A minibinder for an actinomycete ester cyclase

The chemical problem at this site on an ester cyclase from Actinomycetes was to cover a surface on which aromatic and aliphatic side chains lay among polar groups and exposed loop backbone. Burying nonpolar surface generally favors association, while burying a polar group without a partner carries a cost. All structures and binding outcomes described here were computed rather than measured.

Target sequence: MDTKTVVRQFWAGYESGDLDATWARWVSPALRIHPSSGYEFTRETWLAAEKQLLEAFDDVSVTILDQVAEADRVATRWAVTATQKAPFFGVPSAGRTATLTGTTVDRIAGDQIVEHWAEVGVPQFLQQLTA

Starting binder sequence: SDDDADDAELAAYILFALHFAGDALREFLEDNGYEVSDDNNTPEEIKEIFEELGDDAILEFAQFLADYQ

Modelled complex:
């Protein structure tokens, strides 16, 4: 399967809301993930965190803005729009719709994500939820 | 229970911050008198620091992060 398509299918799982199925299909058991702090997560802790965080939002819509691929790596520029329905980081819900943007790099093997890097515009997202 | 749900929420916030905003998290904790390093602090230890700082600490961090460059 084309490397760009693997990553698009992964992101489509966020709109479906079935992250267990998404991780099982598109995320390798051997995943290496590279957070901005240098602290190493596992596939399972990443999944659990994403599930918990998504519970604060409705109407999740993912847009793939751009993708560039070379060899086994794909860079994806994306936007996620969602509507807050519960507290997030202690910020009470005002029912606002906000957009989180980011760029991920993913290394693909066996039609699965085996390595993941992300840069995400969290400050701008939080500003929208608190505006 | 609300206590278990609050604990899971805080754990998820810490992992999210470590993943996407680690520099801001480190700076926030250092501003509050805690030294945080890659080798010395697990997500659980950082969660315990937020619990020590008080119920409003996660919102204070969110406000700090919203202004973070």
């Amino acid at each position: 399967m084309d490397t760009k398509t693997v990553v698009r299918q992964f992101w489509a799982g966020y709109e479906s809301g079935d992250l267990d199925a998404t991780w099982a299909r598109w995320v390798s058991p051997a995943l290496r993930i590279h957070p901005s702090s240098g602290y190493e997560f596992t596939r399972e802790t990443w999944l659990a965190a994403e599930k918990q965080l998504l519970e604060a939002f409705d109407d999740v819509s993912v847009t793939i803005l751009d993708q560039v691929a070379e060899a086994d790596r794909v860079a994806t520029r994306w936007a996620v729009t969602a509507t807050q329905k519960a507290p997030f980081f202690g910020v009470p819900s005002a029912g606002r719709t906000a957009t989180l943007t980011g760029t991920t790099v993913d290394r693909i093997a066996g039609d699965q994500i085996v390595e993941h890097w992300a840069e995400v515009g969290v400050p701008q997202f939080l500003q929208q939820l608190t505006a | 229970s609300d206590d278990d749900a609050d604990d899971a929420e805080l754990a998820a916030y810490i992992l999210f911050a470590l993943h996407f905003a680690g520099d801001a998290l480190r700076e926030f904790l250092e501003d509050n008198g805690y030294e945080v390093s890659d080798d010395n602090n697990t997500p659980e230890e950082i969660k315990e620091i937020f619990e020590e700082l008080g119920d409003d600490a996660i919102l204070e961090f969110a406000q700090f992060l919203a202004d973070y460059q």

The 69-residue binder met the target mainly through its first and fourth helices. The first ran past target F41, L53 and F89 and reached the strand bearing A118 and V120. The fourth lay against the target's F89–V91 loop and the helix bearing L126. A script chose the mutations, all in the binder, and each step was compared with the baseline, the best design up to that point.

The first step was H19R, in the first helix. The histidine had packed against target I33, P35 and F41 and formed hydrogen bonds through its backbone to S36. Computed binding went up, and the variant became the baseline. The arginine kept F41 and a backbone bond to S36, reached W46, and made a salt bridge to E50 and a hydrogen bond to H116. A long, flexible cation probably suited this mixture of aromatic and polar neighbors, although its polar contacts did not persist in every later model.

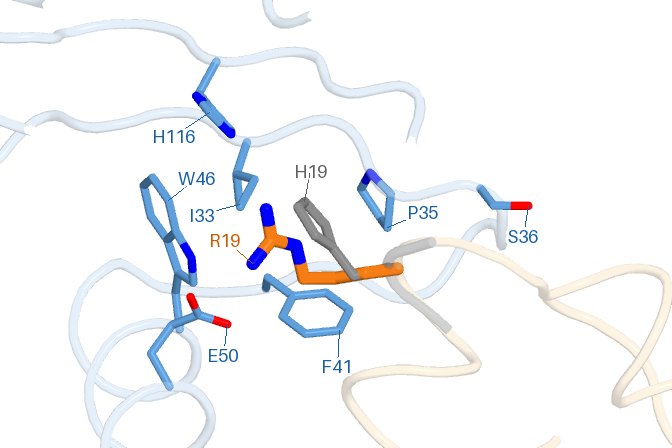
H19R near target F41, W46, E50 and H116, with the old side chain in gray, the new one in orange and target residues in blue. Each close-up shows one of several predicted models, with close polar atoms joined by dashes; the text goes by what most predictions agree on, which may be fewer bonds.

The next step combined E9L, L59F and F61R. Binder E9 had only grazed target Q52, while in the fourth helix L59 had rested on target G90 and V91, and F61 on F89. The variant was predicted to bind far worse and was dropped. It could not be placed reliably on the target. Putting a charge in place of the ring beside F89 was a plausible cause, but the effects of the three mutations could not be separated.

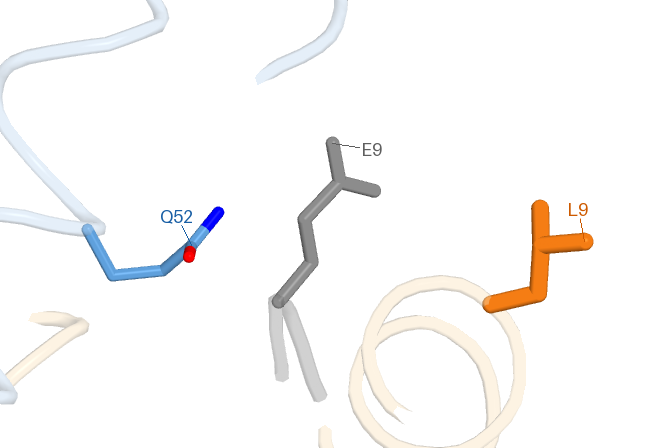
E9L near target Q52, with the variant laid onto the earlier design's pose.

A5E changed an alanine early in the first helix that had no lasting contact with the target. Computed binding stayed about level, so the baseline stood. The glutamate found no partner either, which suggested that the position lay outside the working interface.

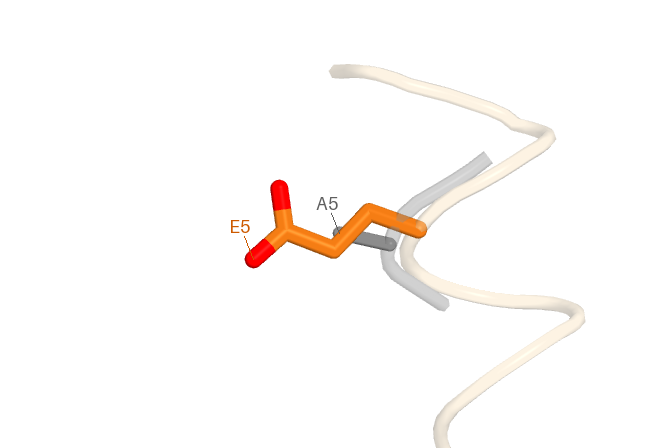
A5E, with no target residue close enough to be drawn.

R19F replaced the arginine that had engaged target F41, W46, E50 and H116. This variant underperformed in silico and was set aside. The phenylalanine packed on target I33, H34, P35 and F41, with its backbone bonded to S36, much as the original histidine had done. That packing apparently could not make up for the arginine's charge and reach.

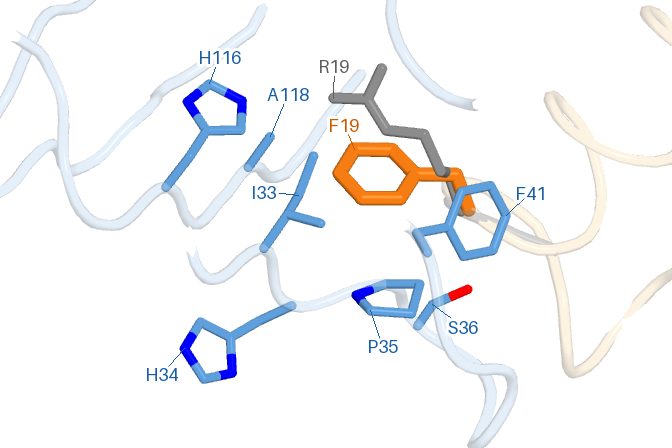
R19F among target I33, H34, P35, S36, F41 and H116.

E9R reversed the charge of the first-helix glutamate that brushed target Q52. The design was predicted to bind better, and R9 was carried forward. The arginine made only glancing contact with target Q52, A86 and P87, too little to explain the gain. Since both chains were rich in acidic residues, reduced electrostatic repulsion was one possibility.

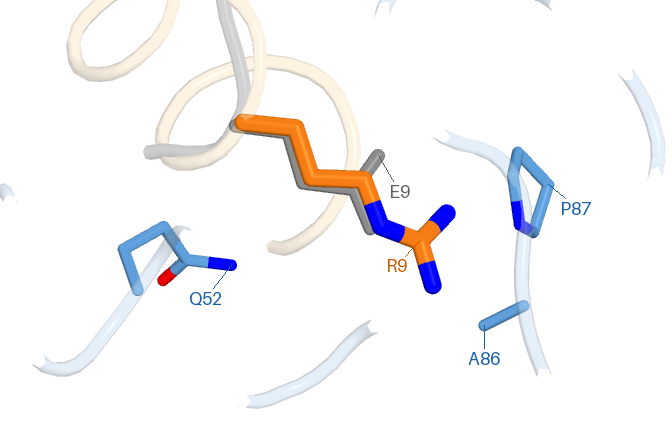
E9R beside target Q52, A86 and P87.

L15M, F16V and Q63L came together. In the first helix, L15 had packed on target Y39, F41, T45 and A49, and F16 on L53, F89 and V122; Q63, in the fourth, had no steady partner. The combination outperformed the baseline in silico and replaced it. M15 lay against target F41, T45 and W46, the smaller V16 kept the phenylalanine's partners, and L63 reached T130. Binder A8 and A12 also gained packing on target Q52 and A49, respectively, while Y13 lost a hydrogen bond to P87 and L18 lost its hold on S37. The first helix may have settled more snugly, but no single mutation could be credited.

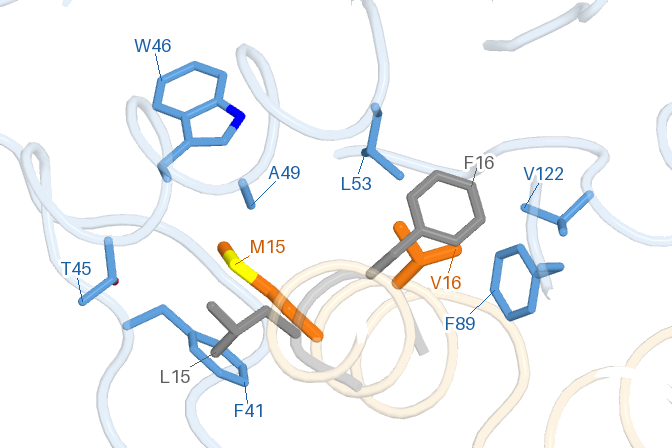
L15M and F16V against target F41, T45, W46, A49, L53, F89 and V122.

F20Y added a hydroxyl to the first-helix ring that lay on target A118, V120 and V122. Predicted binding hardly moved, and F20 stayed. The tyrosine covered the same residues, so the shared ring seemed to provide what this nonpolar patch needed.

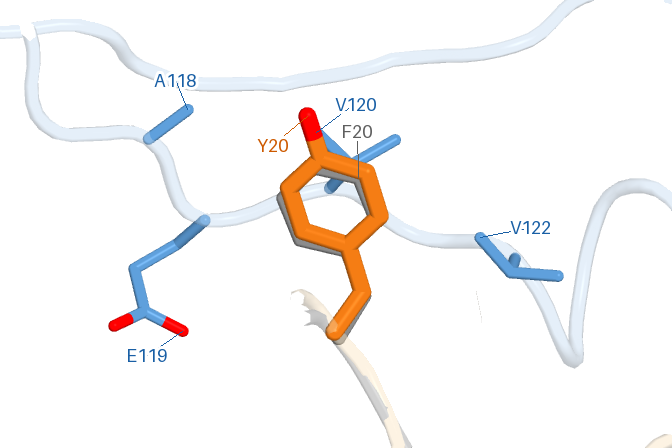
F20Y beside target A118, E119, V120 and V122.

Q69S shortened the binder's C-terminal residue, which had made no steady contact. The variant performed about the same in silico and was not kept. The serine also remained free of the target, as might be expected at a loose chain end.

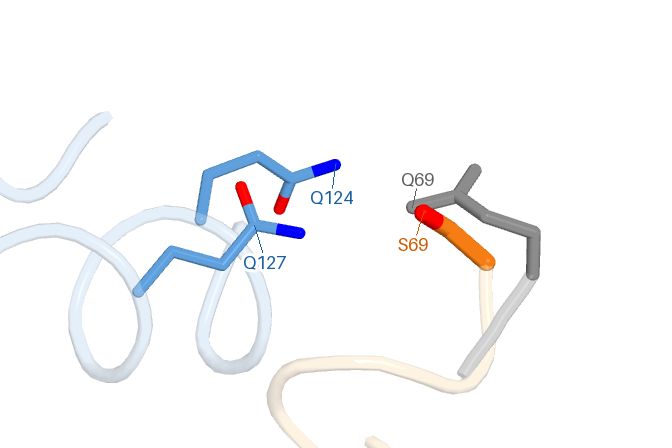
Q69S near target Q124 and Q127.

A66N altered a fourth-helix alanine that packed on target L126 and Q127 and hydrogen-bonded to Q127 through its backbone. Computed binding went down sharply, and the mutation was discarded. No dependable binding pose emerged. Asparagine is a poor helix former, and its short polar side chain may also have been costly to bury against L126.

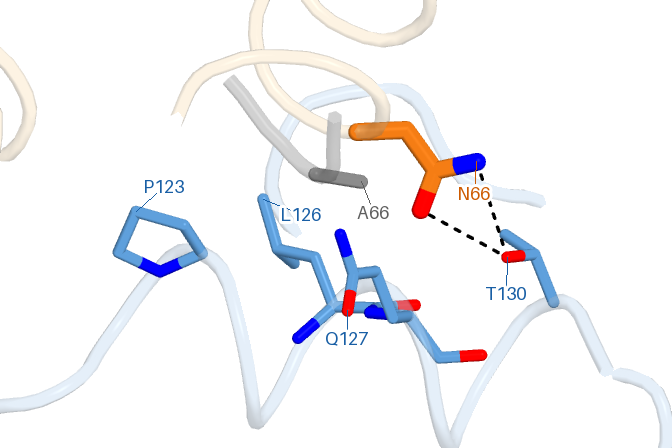
A66N near target P123, L126, Q127 and T130.

Q69R placed a positive charge on the unengaged terminal residue. The variant was predicted to bind about as well as the baseline, which was retained. The arginine merely skimmed target Q124, apparently too lightly to matter.

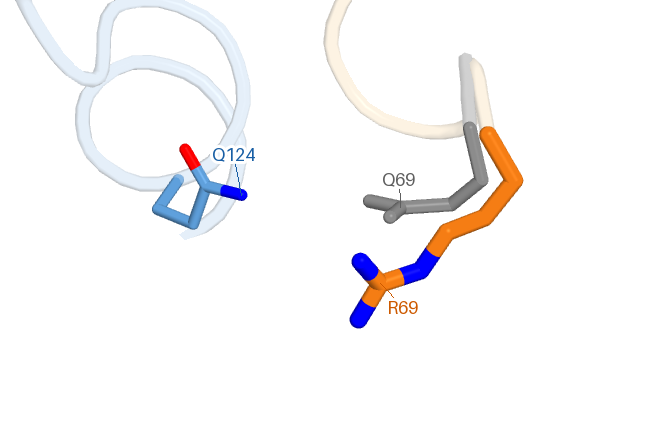
Q69R beside target Q124.

A66M returned to the alanine that sat against target L126 and Q127. Computed binding was essentially unchanged, and A66 remained. The methionine preserved those contacts and the backbone hydrogen bond and added target T130, while binder L63 lost T130 and L65 lost L126, so gains and losses may have canceled. Because this larger residue was tolerated, the trouble with asparagine more likely lay in polarity or helix preference than in size.

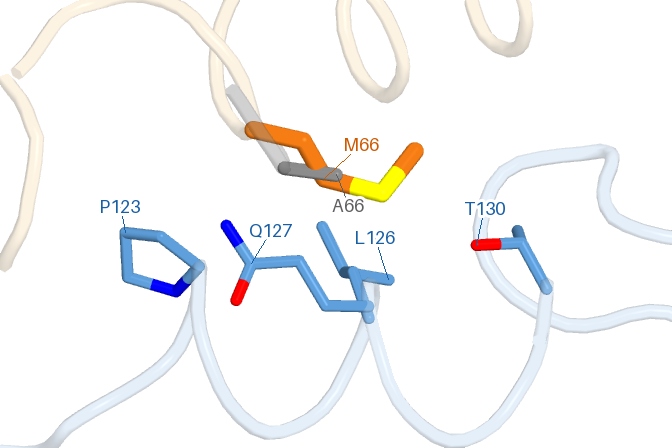
A66M near target P123, L126, Q127 and T130.

Another step joined L59W, A62L and Y68M. Binder L59 had lain on target G90 and V91 and A62 on F89, whereas Y68, in the tail, had no regular partner. The variant underperformed by a wide margin in silico and was abandoned. Its position on the target could not be predicted with confidence. Two enlarged side chains may have crowded the target loop, though none of these mutations was tested alone.

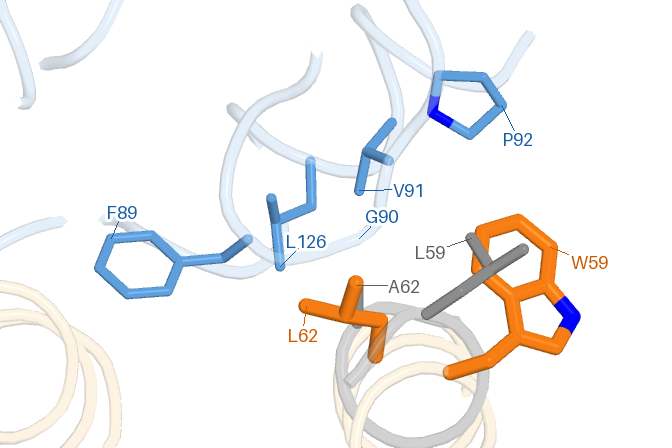
L59W and A62L near target F89, G90, V91, P92 and L126.

A5K introduced a lysine for the peripheral alanine, which in this baseline just brushed target Q52. Predicted binding held steady, and the baseline did not change. The lysine touched Q52 just as faintly; with either charge tolerated, this position seemed to contribute little.

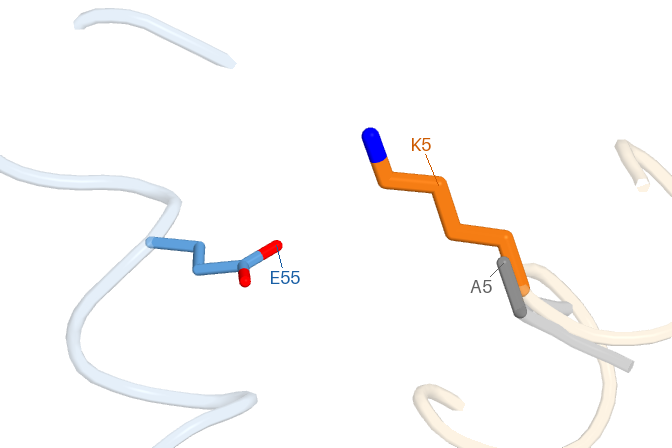
A5K near target E55.

L59M changed only the leucine resting on target G90 and V91. In silico the variant was on a par with the baseline, and leucine was kept. Methionine made the same contacts, suggesting that a flexible aliphatic chain of similar size could serve. Whether aromatic residues fitted here remained open, since both had been tried alongside other mutations.

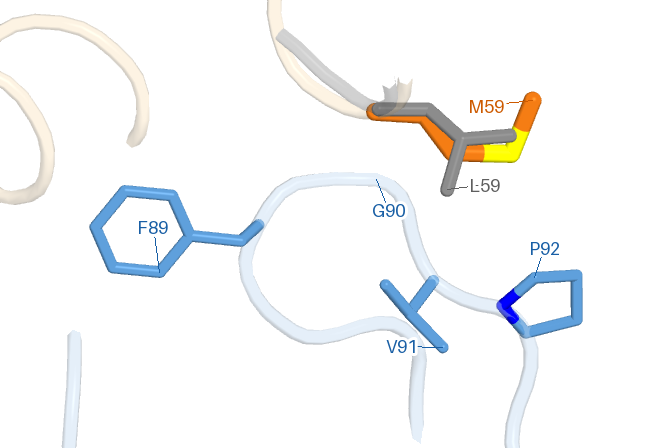
L59M against target F89, G90, V91 and P92.

M15Q put an amide in place of the methionine that packed on target F41, T45 and W46. Computed binding showed no clear change, so M15 stayed. The glutamine kept F41 and formed a hydrogen bond to the backbone of T45, which may have compensated for the lost packing.

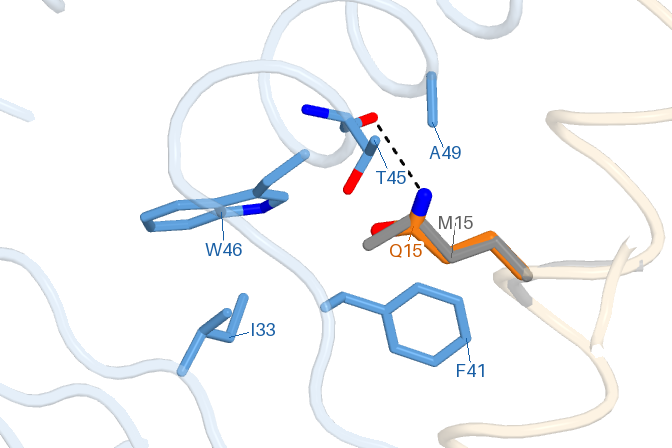
M15Q among target I33, F41, T45, W46 and A49.

Y13F removed the hydroxyl from a first-helix tyrosine that packed on target L53, F88 and F89 and hydrogen-bonded to the F89 backbone. The variant was predicted to bind worse and was not adopted. Phenylalanine retained the packing but could not make the hydrogen bond, which pointed to that bond as the tyrosine's advantage.

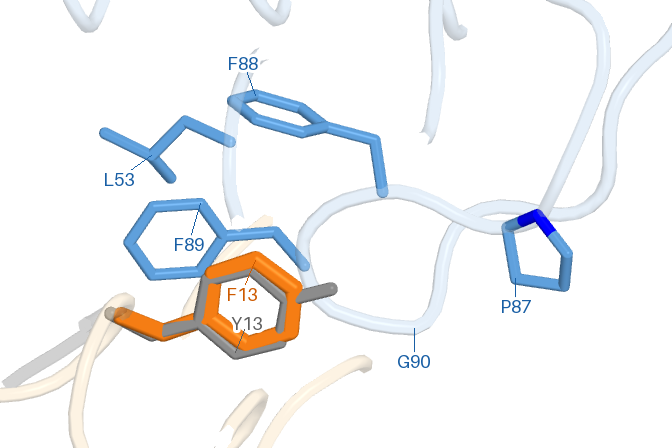
Y13F beside target L53, P87, F88, F89 and G90.

D6A, D39E and L63K were made together. Binder D6 had no steady contact, D39 grazed target S37 and G38 from a loop, and L63 packed on T130. Computed binding was about the same, and none was carried forward. The new side chains all lacked stable partners, while binder L65 gained packing on target V122. The T130 contact therefore appeared dispensable, at least in this combination.

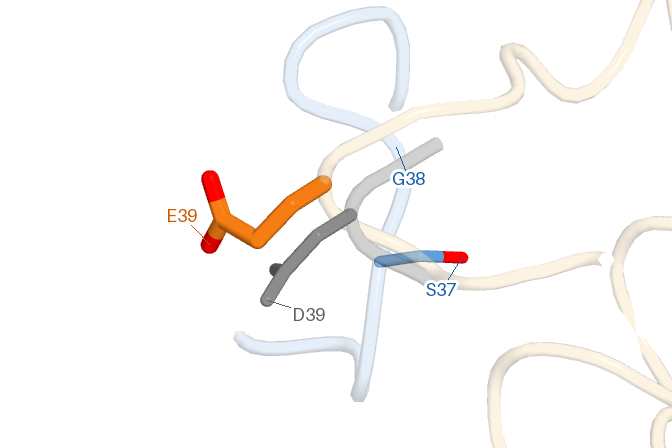
D39E near target S37 and G38.

R19Y replaced the arginine, which in this baseline packed on target I33, P35 and F41. Computed binding went down, and R19 was retained. The tyrosine kept those partners and added H34 and backbone bonds to S36, while binder L18 and P43 lost contact with target F41. With histidine, phenylalanine and tyrosine all trailing arginine, flexibility or positive charge seemed more useful here than a rigid ring.

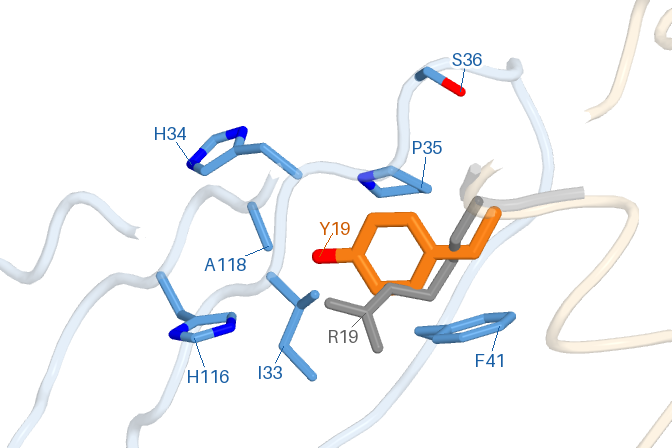
R19Y among target I33, H34, P35, S36, F41 and H116.

The best design overall carried E9R, L15M, F16V, H19R and Q63L. It was predicted to bind far better than the starting design, with a confidently modelled interface.

Final binder sequence: SDDDADDARLAAYIMVALRFAGDALREFLEDNGYEVSDDNNTPEEIKEIFEELGDDAILEFALFLADYQ

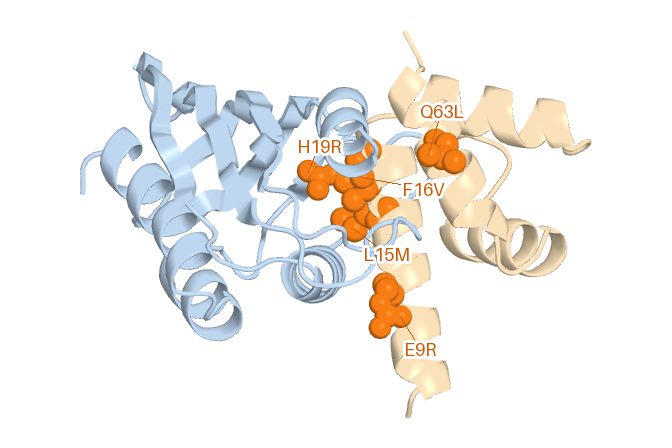
The final complex, with the target in pale blue, the binder in pale orange and the side chains that differ from the start as orange spheres.

For this target, the predictions favored a largely nonpolar interface on two helices, supported by a few polar groups. On the binder's first helix, they favored tyrosine at 13, with its hydroxyl bonded to the target F89 backbone, and arginine at 19, beside target I33, P35 and F41. Arginine was also preferred to glutamate at 9. Position 15 accepted methionine or glutamine against target F41, valine sufficed at 16 among L53, F89 and V122, and either phenylalanine or tyrosine at 20 covered the patch around V120.

On the fourth helix, the best-ranked design held the target's F89–V91 loop with I58, L59, F61 and A62, and methionine could also serve at 59. Position 66 suited a nonpolar helix former, alanine or methionine, against target L126, while binder positions 5 and 69 tolerated varied side chains. The predictions argued against aromatic rings at 19, removal of the hydroxyl at 13 and asparagine at 66 and, less certainly, against combinations that added bulk or charge at 59, 61 and 62.